Side-chain substitutions in a minibinder against a PIN-family toxin

The target was a putative PIN-family toxin component of a toxin-antitoxin system from Cyanophyceae, possibly one domain of the full protein.

Target sequence: MRLVLDTNVLLAAFLSRGACHDLLEHAQQHHQIVLSAFILEEFSSKLAGKFRVPGPVIDSATQLLTATAELVVPVPLAAPVCRDPDDDWILATALAGACGCLVTGDKDLLAIEEHAGCRILAPAAFWRFEADQSEGR

Its site was a mostly helical surface with adjoining loops. The 71-residue minibinder faced it with its second and third helices.

Starting binder sequence: QSMLEEMEEAFEEFEKEFKDKPKAVELAKRLYEDMKEYFKSNPDEDPEQRKQYFLLGKRIMKLLSKFAKKQ

The site included a nonpolar patch around the target's F14, L15, V57 and L64, bordered by the polar H21, E25, Q28 and Q29. All structures and binding outcomes here were computer predictions, not measurements. Every substitution was in the binder, and each mutant was compared with the parent sequence, meaning the best design up to that point.

1. L31G, Y53R, I60L and F67Y (that is, L31->G, Y53->R, I60->L and F67->Y) were together predicted to diminish binding sharply. In the parent sequence, L31 had rested on the target's S60, Y53 on its R52 to P54 stretch, I60 on its F14, S60 and A61, and F67 on its A67 and T68. The model could not place the mutant reliably, and with so much altered, no single cause stood out.

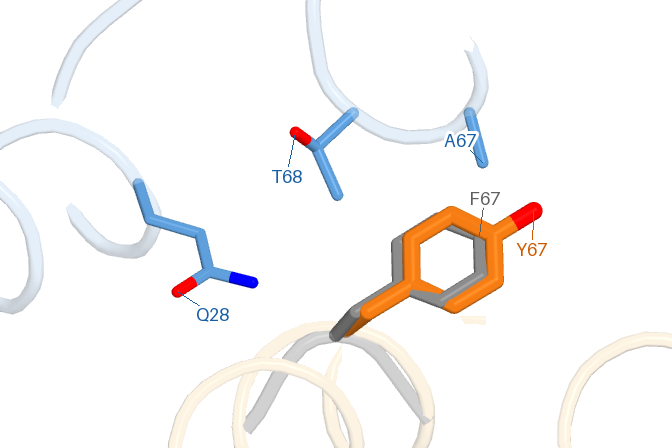
F67->Y, laid onto the parent's pose, near target Q28, A67 and T68, with the old side chain gray, the new one orange and target residues blue, as in all close-ups. The close-ups each come from a single predicted structure, whose polar contacts are dashed; the text goes by what most predictions agree on, which may be fewer bonds.

2. The mutant with R30->Q and L63->W scored far below the parent sequence. R30 had hydrogen-bonded to the target's Q63, while binder L63 had nestled among the target's F14, L24, E25 and L64. No dependable pose emerged; tryptophan may have been too bulky for that space.

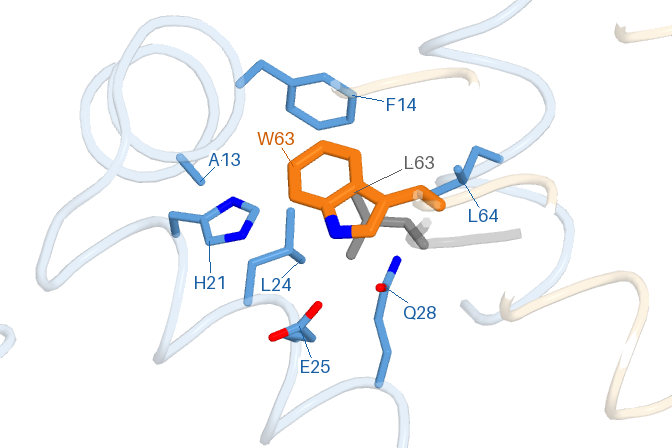
L63->W among target F14, H21, L24, E25, Q28 and L64.

3. M35->R with L56->P was predicted to be strongly deleterious. M35 had only grazed the target's V57, but L56 had lain against its F14, V53 and V57. Proline lacks the backbone NH that a helix needs, so distortion of the third helix could explain the uncertain placement.

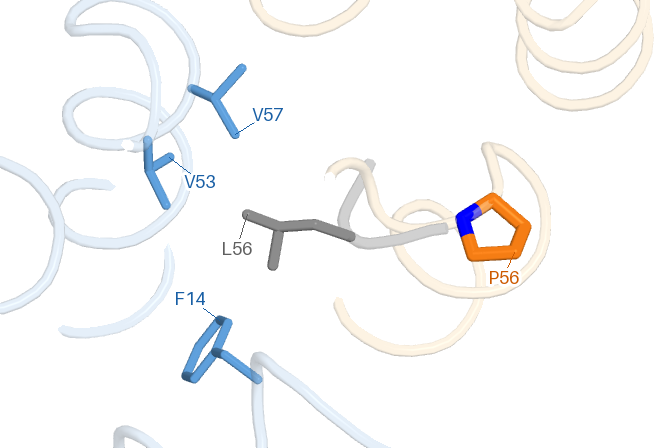
L56->P, laid onto the parent's pose, beside target F14, V53 and V57.

4. L56->D and F67->V made the design much less likely to bind, by the model, which found no convincing arrangement. Aspartate probably put a charge against the nonpolar surface L56 had covered, and valine offered less reach toward the target's A67 and T68.

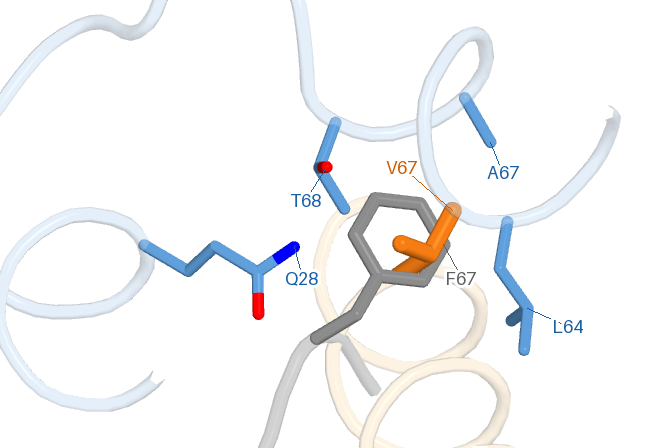
F67->V near target Q28, L64, A67 and T68.

5. R30->Y plus I60->V was predicted to impair binding severely. The mutant's position was unresolved, but valine, one carbon smaller than isoleucine, may have left a gap over the target's F14, S60 and A61. Replacing R30, which had bonded to target Q63, could also have contributed.

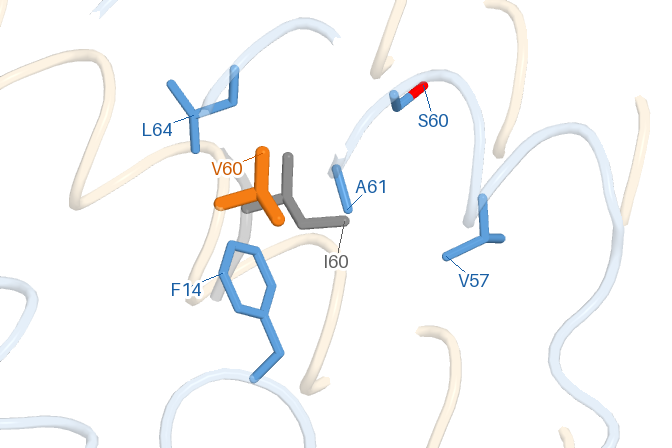
I60->V facing target F14, V57, S60, A61 and L64.

6. With R59->W and K70->T, the design scored below the parent sequence and had no trustworthy pose. R59 had hydrogen-bonded to the target backbone at F14 and L15, and K70 at Q28. Long, flexible donors reach backbone carbonyls well, which a rigid indole or short threonine presumably could not match.

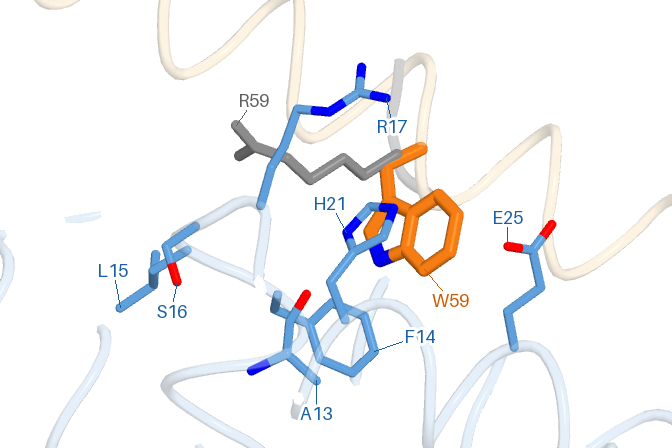
R59->W beside target A13 to R17, H21 and E25.

7. L63->S and F67->L were predicted to diminish binding greatly. Both shrank side chains that had covered the target, around its L24 and L64 and its A67 and T68 respectively. Lost nonpolar burial was a likely reason, though the new contacts could not be established.

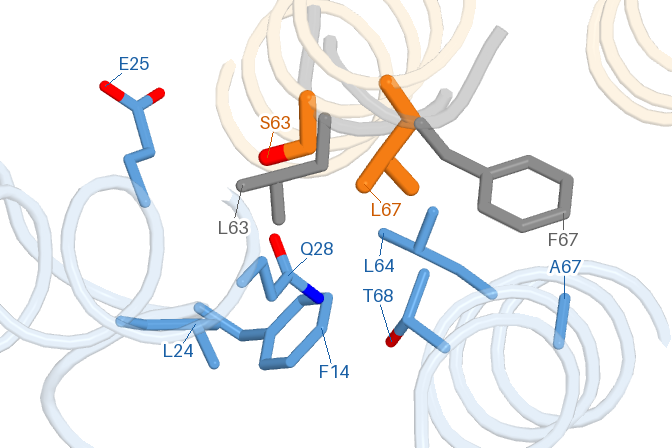
L63->S and F67->L against target F14, L24, E25, Q28, L64, A67 and T68.

8. Y38->V combined with L63->R scored far below the parent sequence, again without a settled pose. Y38 had leaned on the target's P54, which valine might not reach. Arginine at 63 would have brought a charge into largely hydrophobic surroundings, a cost that the nearby target E25 might not repay.

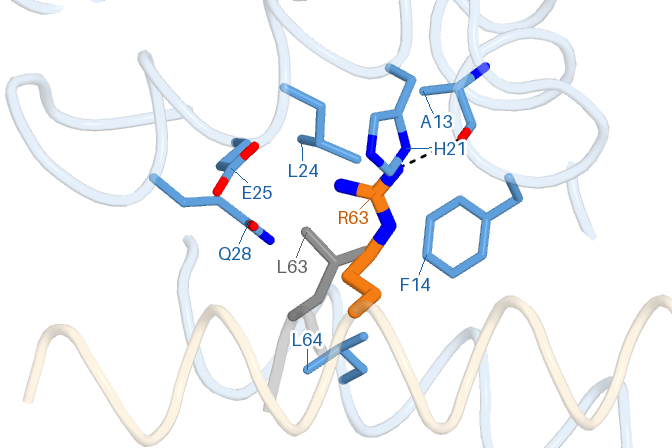
L63->R among target F14, H21, L24, E25, Q28 and L64.

9. The pair R30->D and K62->E was predicted to impair binding. K62 had formed a salt bridge with the target's E25, so glutamate plausibly turned attraction into repulsion, while aspartate removed R30's donor groups for target Q63. The docking was too uncertain to confirm either effect.

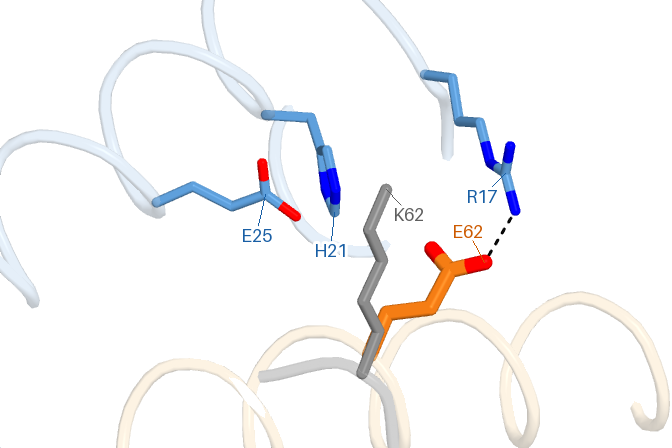
K62->E near target R17, H21 and E25.

10. L27->M and Q52->L were predicted to boost binding, and this mutant became the parent sequence. Methionine kept leucine's contact with the target's Q63 and also reached its L64. Q52 had lacked a steady partner, whereas L52 settled on the target's L15, so wider nonpolar coverage probably helped. Binder Q49 gained a hydrogen bond to the target backbone at F51, and R59 traded its bond at F14 for bonds at A13 and S16. R30 lost its bond to target Q63, suggesting that it was dispensable.

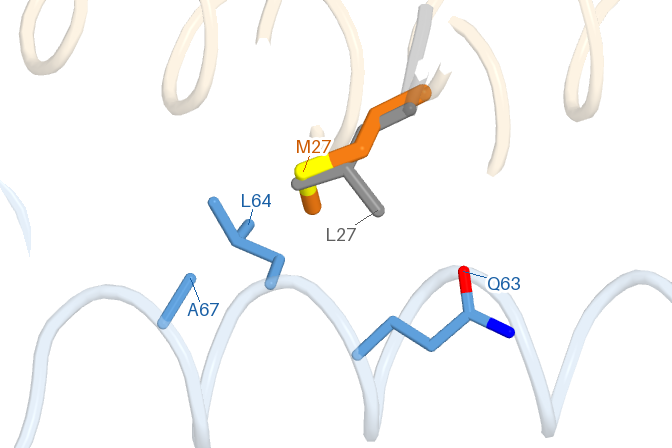
L27->M beside target Q63, L64 and A67.

11. A mutant carrying R30->Y, Q49->S, K62->H and K66->H was far less likely to bind, by the model, and could not be positioned with confidence. Serine was probably too short for Q49's bonds to the target backbone at F51 and R52. Histidine, shorter than lysine and mostly uncharged, seemed a poor replacement for K62's salt bridge to target E25 or K66's contact with target E25 and Q29.

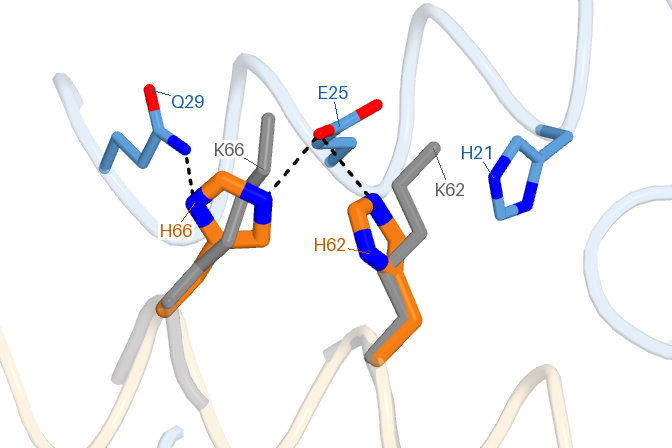
K66->H and K62->H near target H21, E25 and Q29.

12. D46->E with K66->L was predicted to be beneficial, and both were carried forward. Loop position 46 had no lasting target contact before or after, and L66 lay against the target's E25 and Q29 just as lysine had. Leucine may have suited the carbon portions of those side chains, but the contacts did not explain the gain.

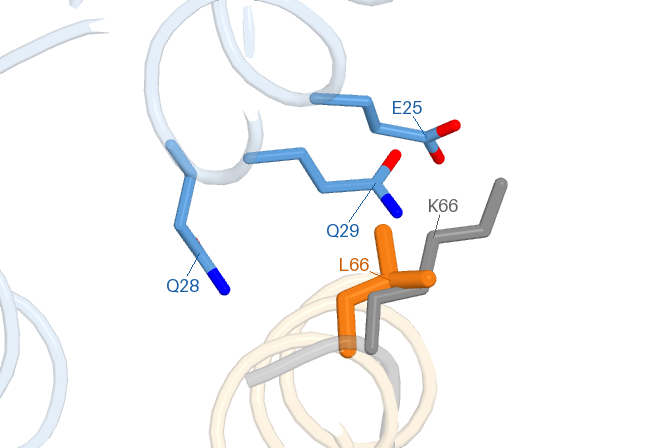
K66->L beside target E25, Q28 and Q29.

13. R30->Q, L31->H, F67->T and K70->T together scored below the parent sequence. Binder H31 gained a hydrogen bond to the target's S60, and T67 gained one to its Q28. However, T67 no longer covered target A67, Q30 and T70 had no steady partners, and binder L63 lost its backbone bond to target Q28. The new polar contacts apparently did not offset these losses.

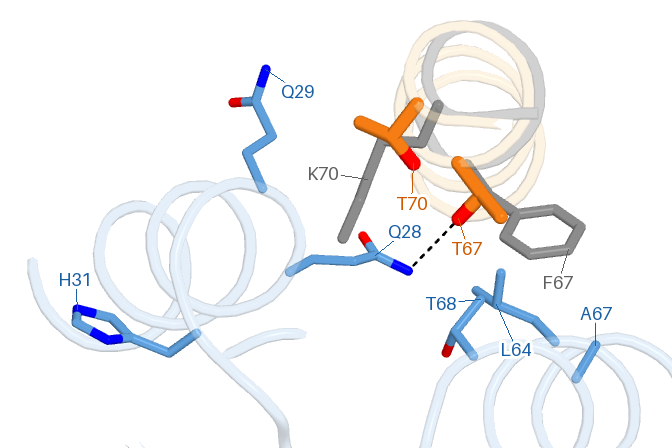
F67->T and K70->T near target Q28, Q29, H31, L64, A67 and T68.

14. L55->G and K62->R were predicted to improve binding, giving the next parent sequence. L55 had only brushed the target's L15, and glycine made no steady contact. K62 had by now drifted to the fringe of target E25, whereas arginine lay along it and restored the salt bridge, a plausible source of the gain. Binder L63 also reached target H21, and R59 exchanged its bonds to the target backbone at A13 and S16 for one at L15.

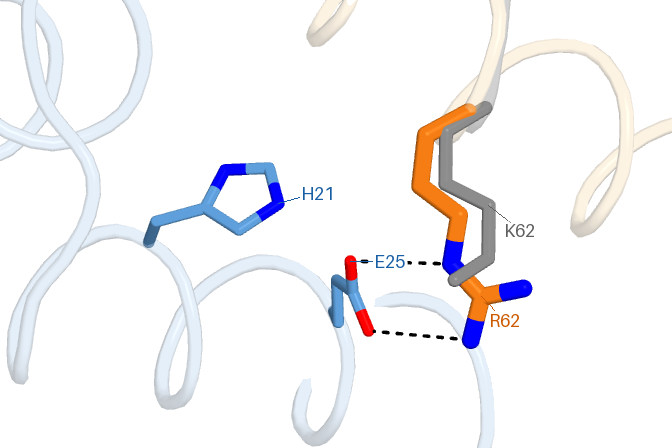
K62->R near target H21 and E25.

15. The reversions M27->L and L66->K were predicted to be deleterious. L27 kept the target's Q63 but lost its L64. K66 added a backbone hydrogen bond to target Q29, while R62 shifted its packing from target E25 to H21, and R59 touched target R17. The result supported keeping M27 and L66 as a pair, without separating their effects.

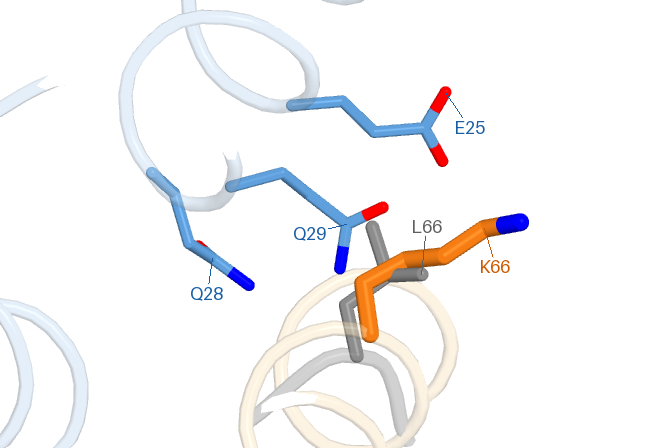
L66->K beside target E25, Q28 and Q29.

16. L56->M and L63->Q left the design less likely to bind, by the model. Methionine kept the target's F14, V53 and V57 and added its L15 and L47. Glutamine at binder position 63 hydrogen-bonded to target Q28 but lost target F14 and H21. As with tryptophan, serine and arginine, it probably fitted this hollow less well than leucine.

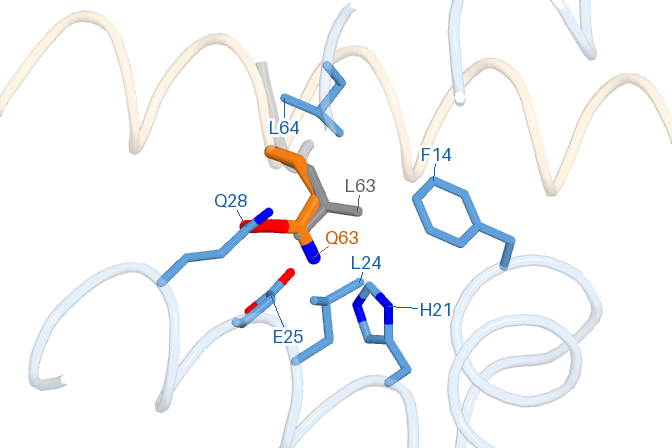
L63->Q among target F14, H21, L24, E25, Q28 and L64.

17. K23->E, Y53->I, F54->Y and L56->V were predicted to boost binding greatly, and all were kept. Positions 23 and 54 had no steady target contact in either form. I53 retained the target's P54 but gave up tyrosine's contacts with its R52 and V53, including a backbone hydrogen bond. V56 moved from target F14, V53 and V57 to L15. Smaller side chains may have let the helix seat better, but the reduced contacts did not account for so large a gain.

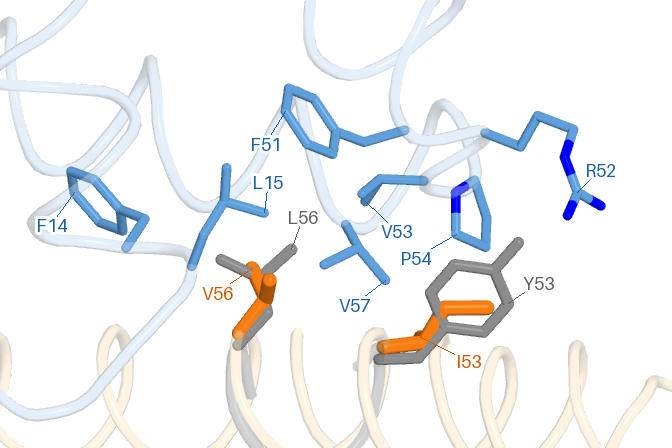
Y53->I and L56->V near target F14, L15, F51 to P54 and V57.

Mutant 17 was the best design overall, scoring far above the start with a confidently predicted interface. It accumulated the substitutions of mutants 10, 12, 14 and 17.

Final binder sequence: QSMLEEMEEAFEEFEKEFKDKPEAVEMAKRLYEDMKEYFKSNPDEEPEQRKLIYGVGKRIMRLLSLFAKKQ

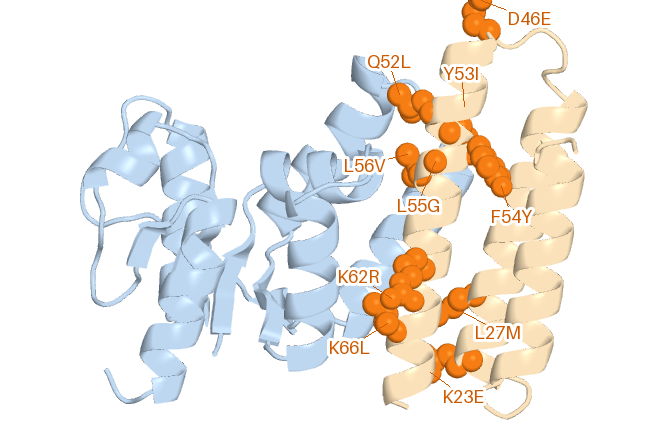
The final complex, with the target pale blue, the binder pale orange and side chains that differ from the start as orange spheres.

Because substitutions always came in groups, the preferences at individual positions remained inferences. The predictions favored a nonpolar core on the binder's third helix: I60 and L63 over the target's F14, L52 and V56 on its L15, I53 on its P54, and aromatic F67 on its A67 and T68. From the second helix, M27 reached the target's Q63 and L64, with L31 on its S60 and Y38 on its P54.

Around that core, the predictions favored long hydrogen-bond donors for the target backbone (binder Q49, R59 and K70), with R62 pairing with target E25 and L66 lying alongside. They disfavored proline or charge at binder position 56, bulky or polar residues at 63, smaller residues at 60 and 67, and an acid facing target E25. Extra hydrogen bonds did not rescue predicted binding when nonpolar contact was lost along the way.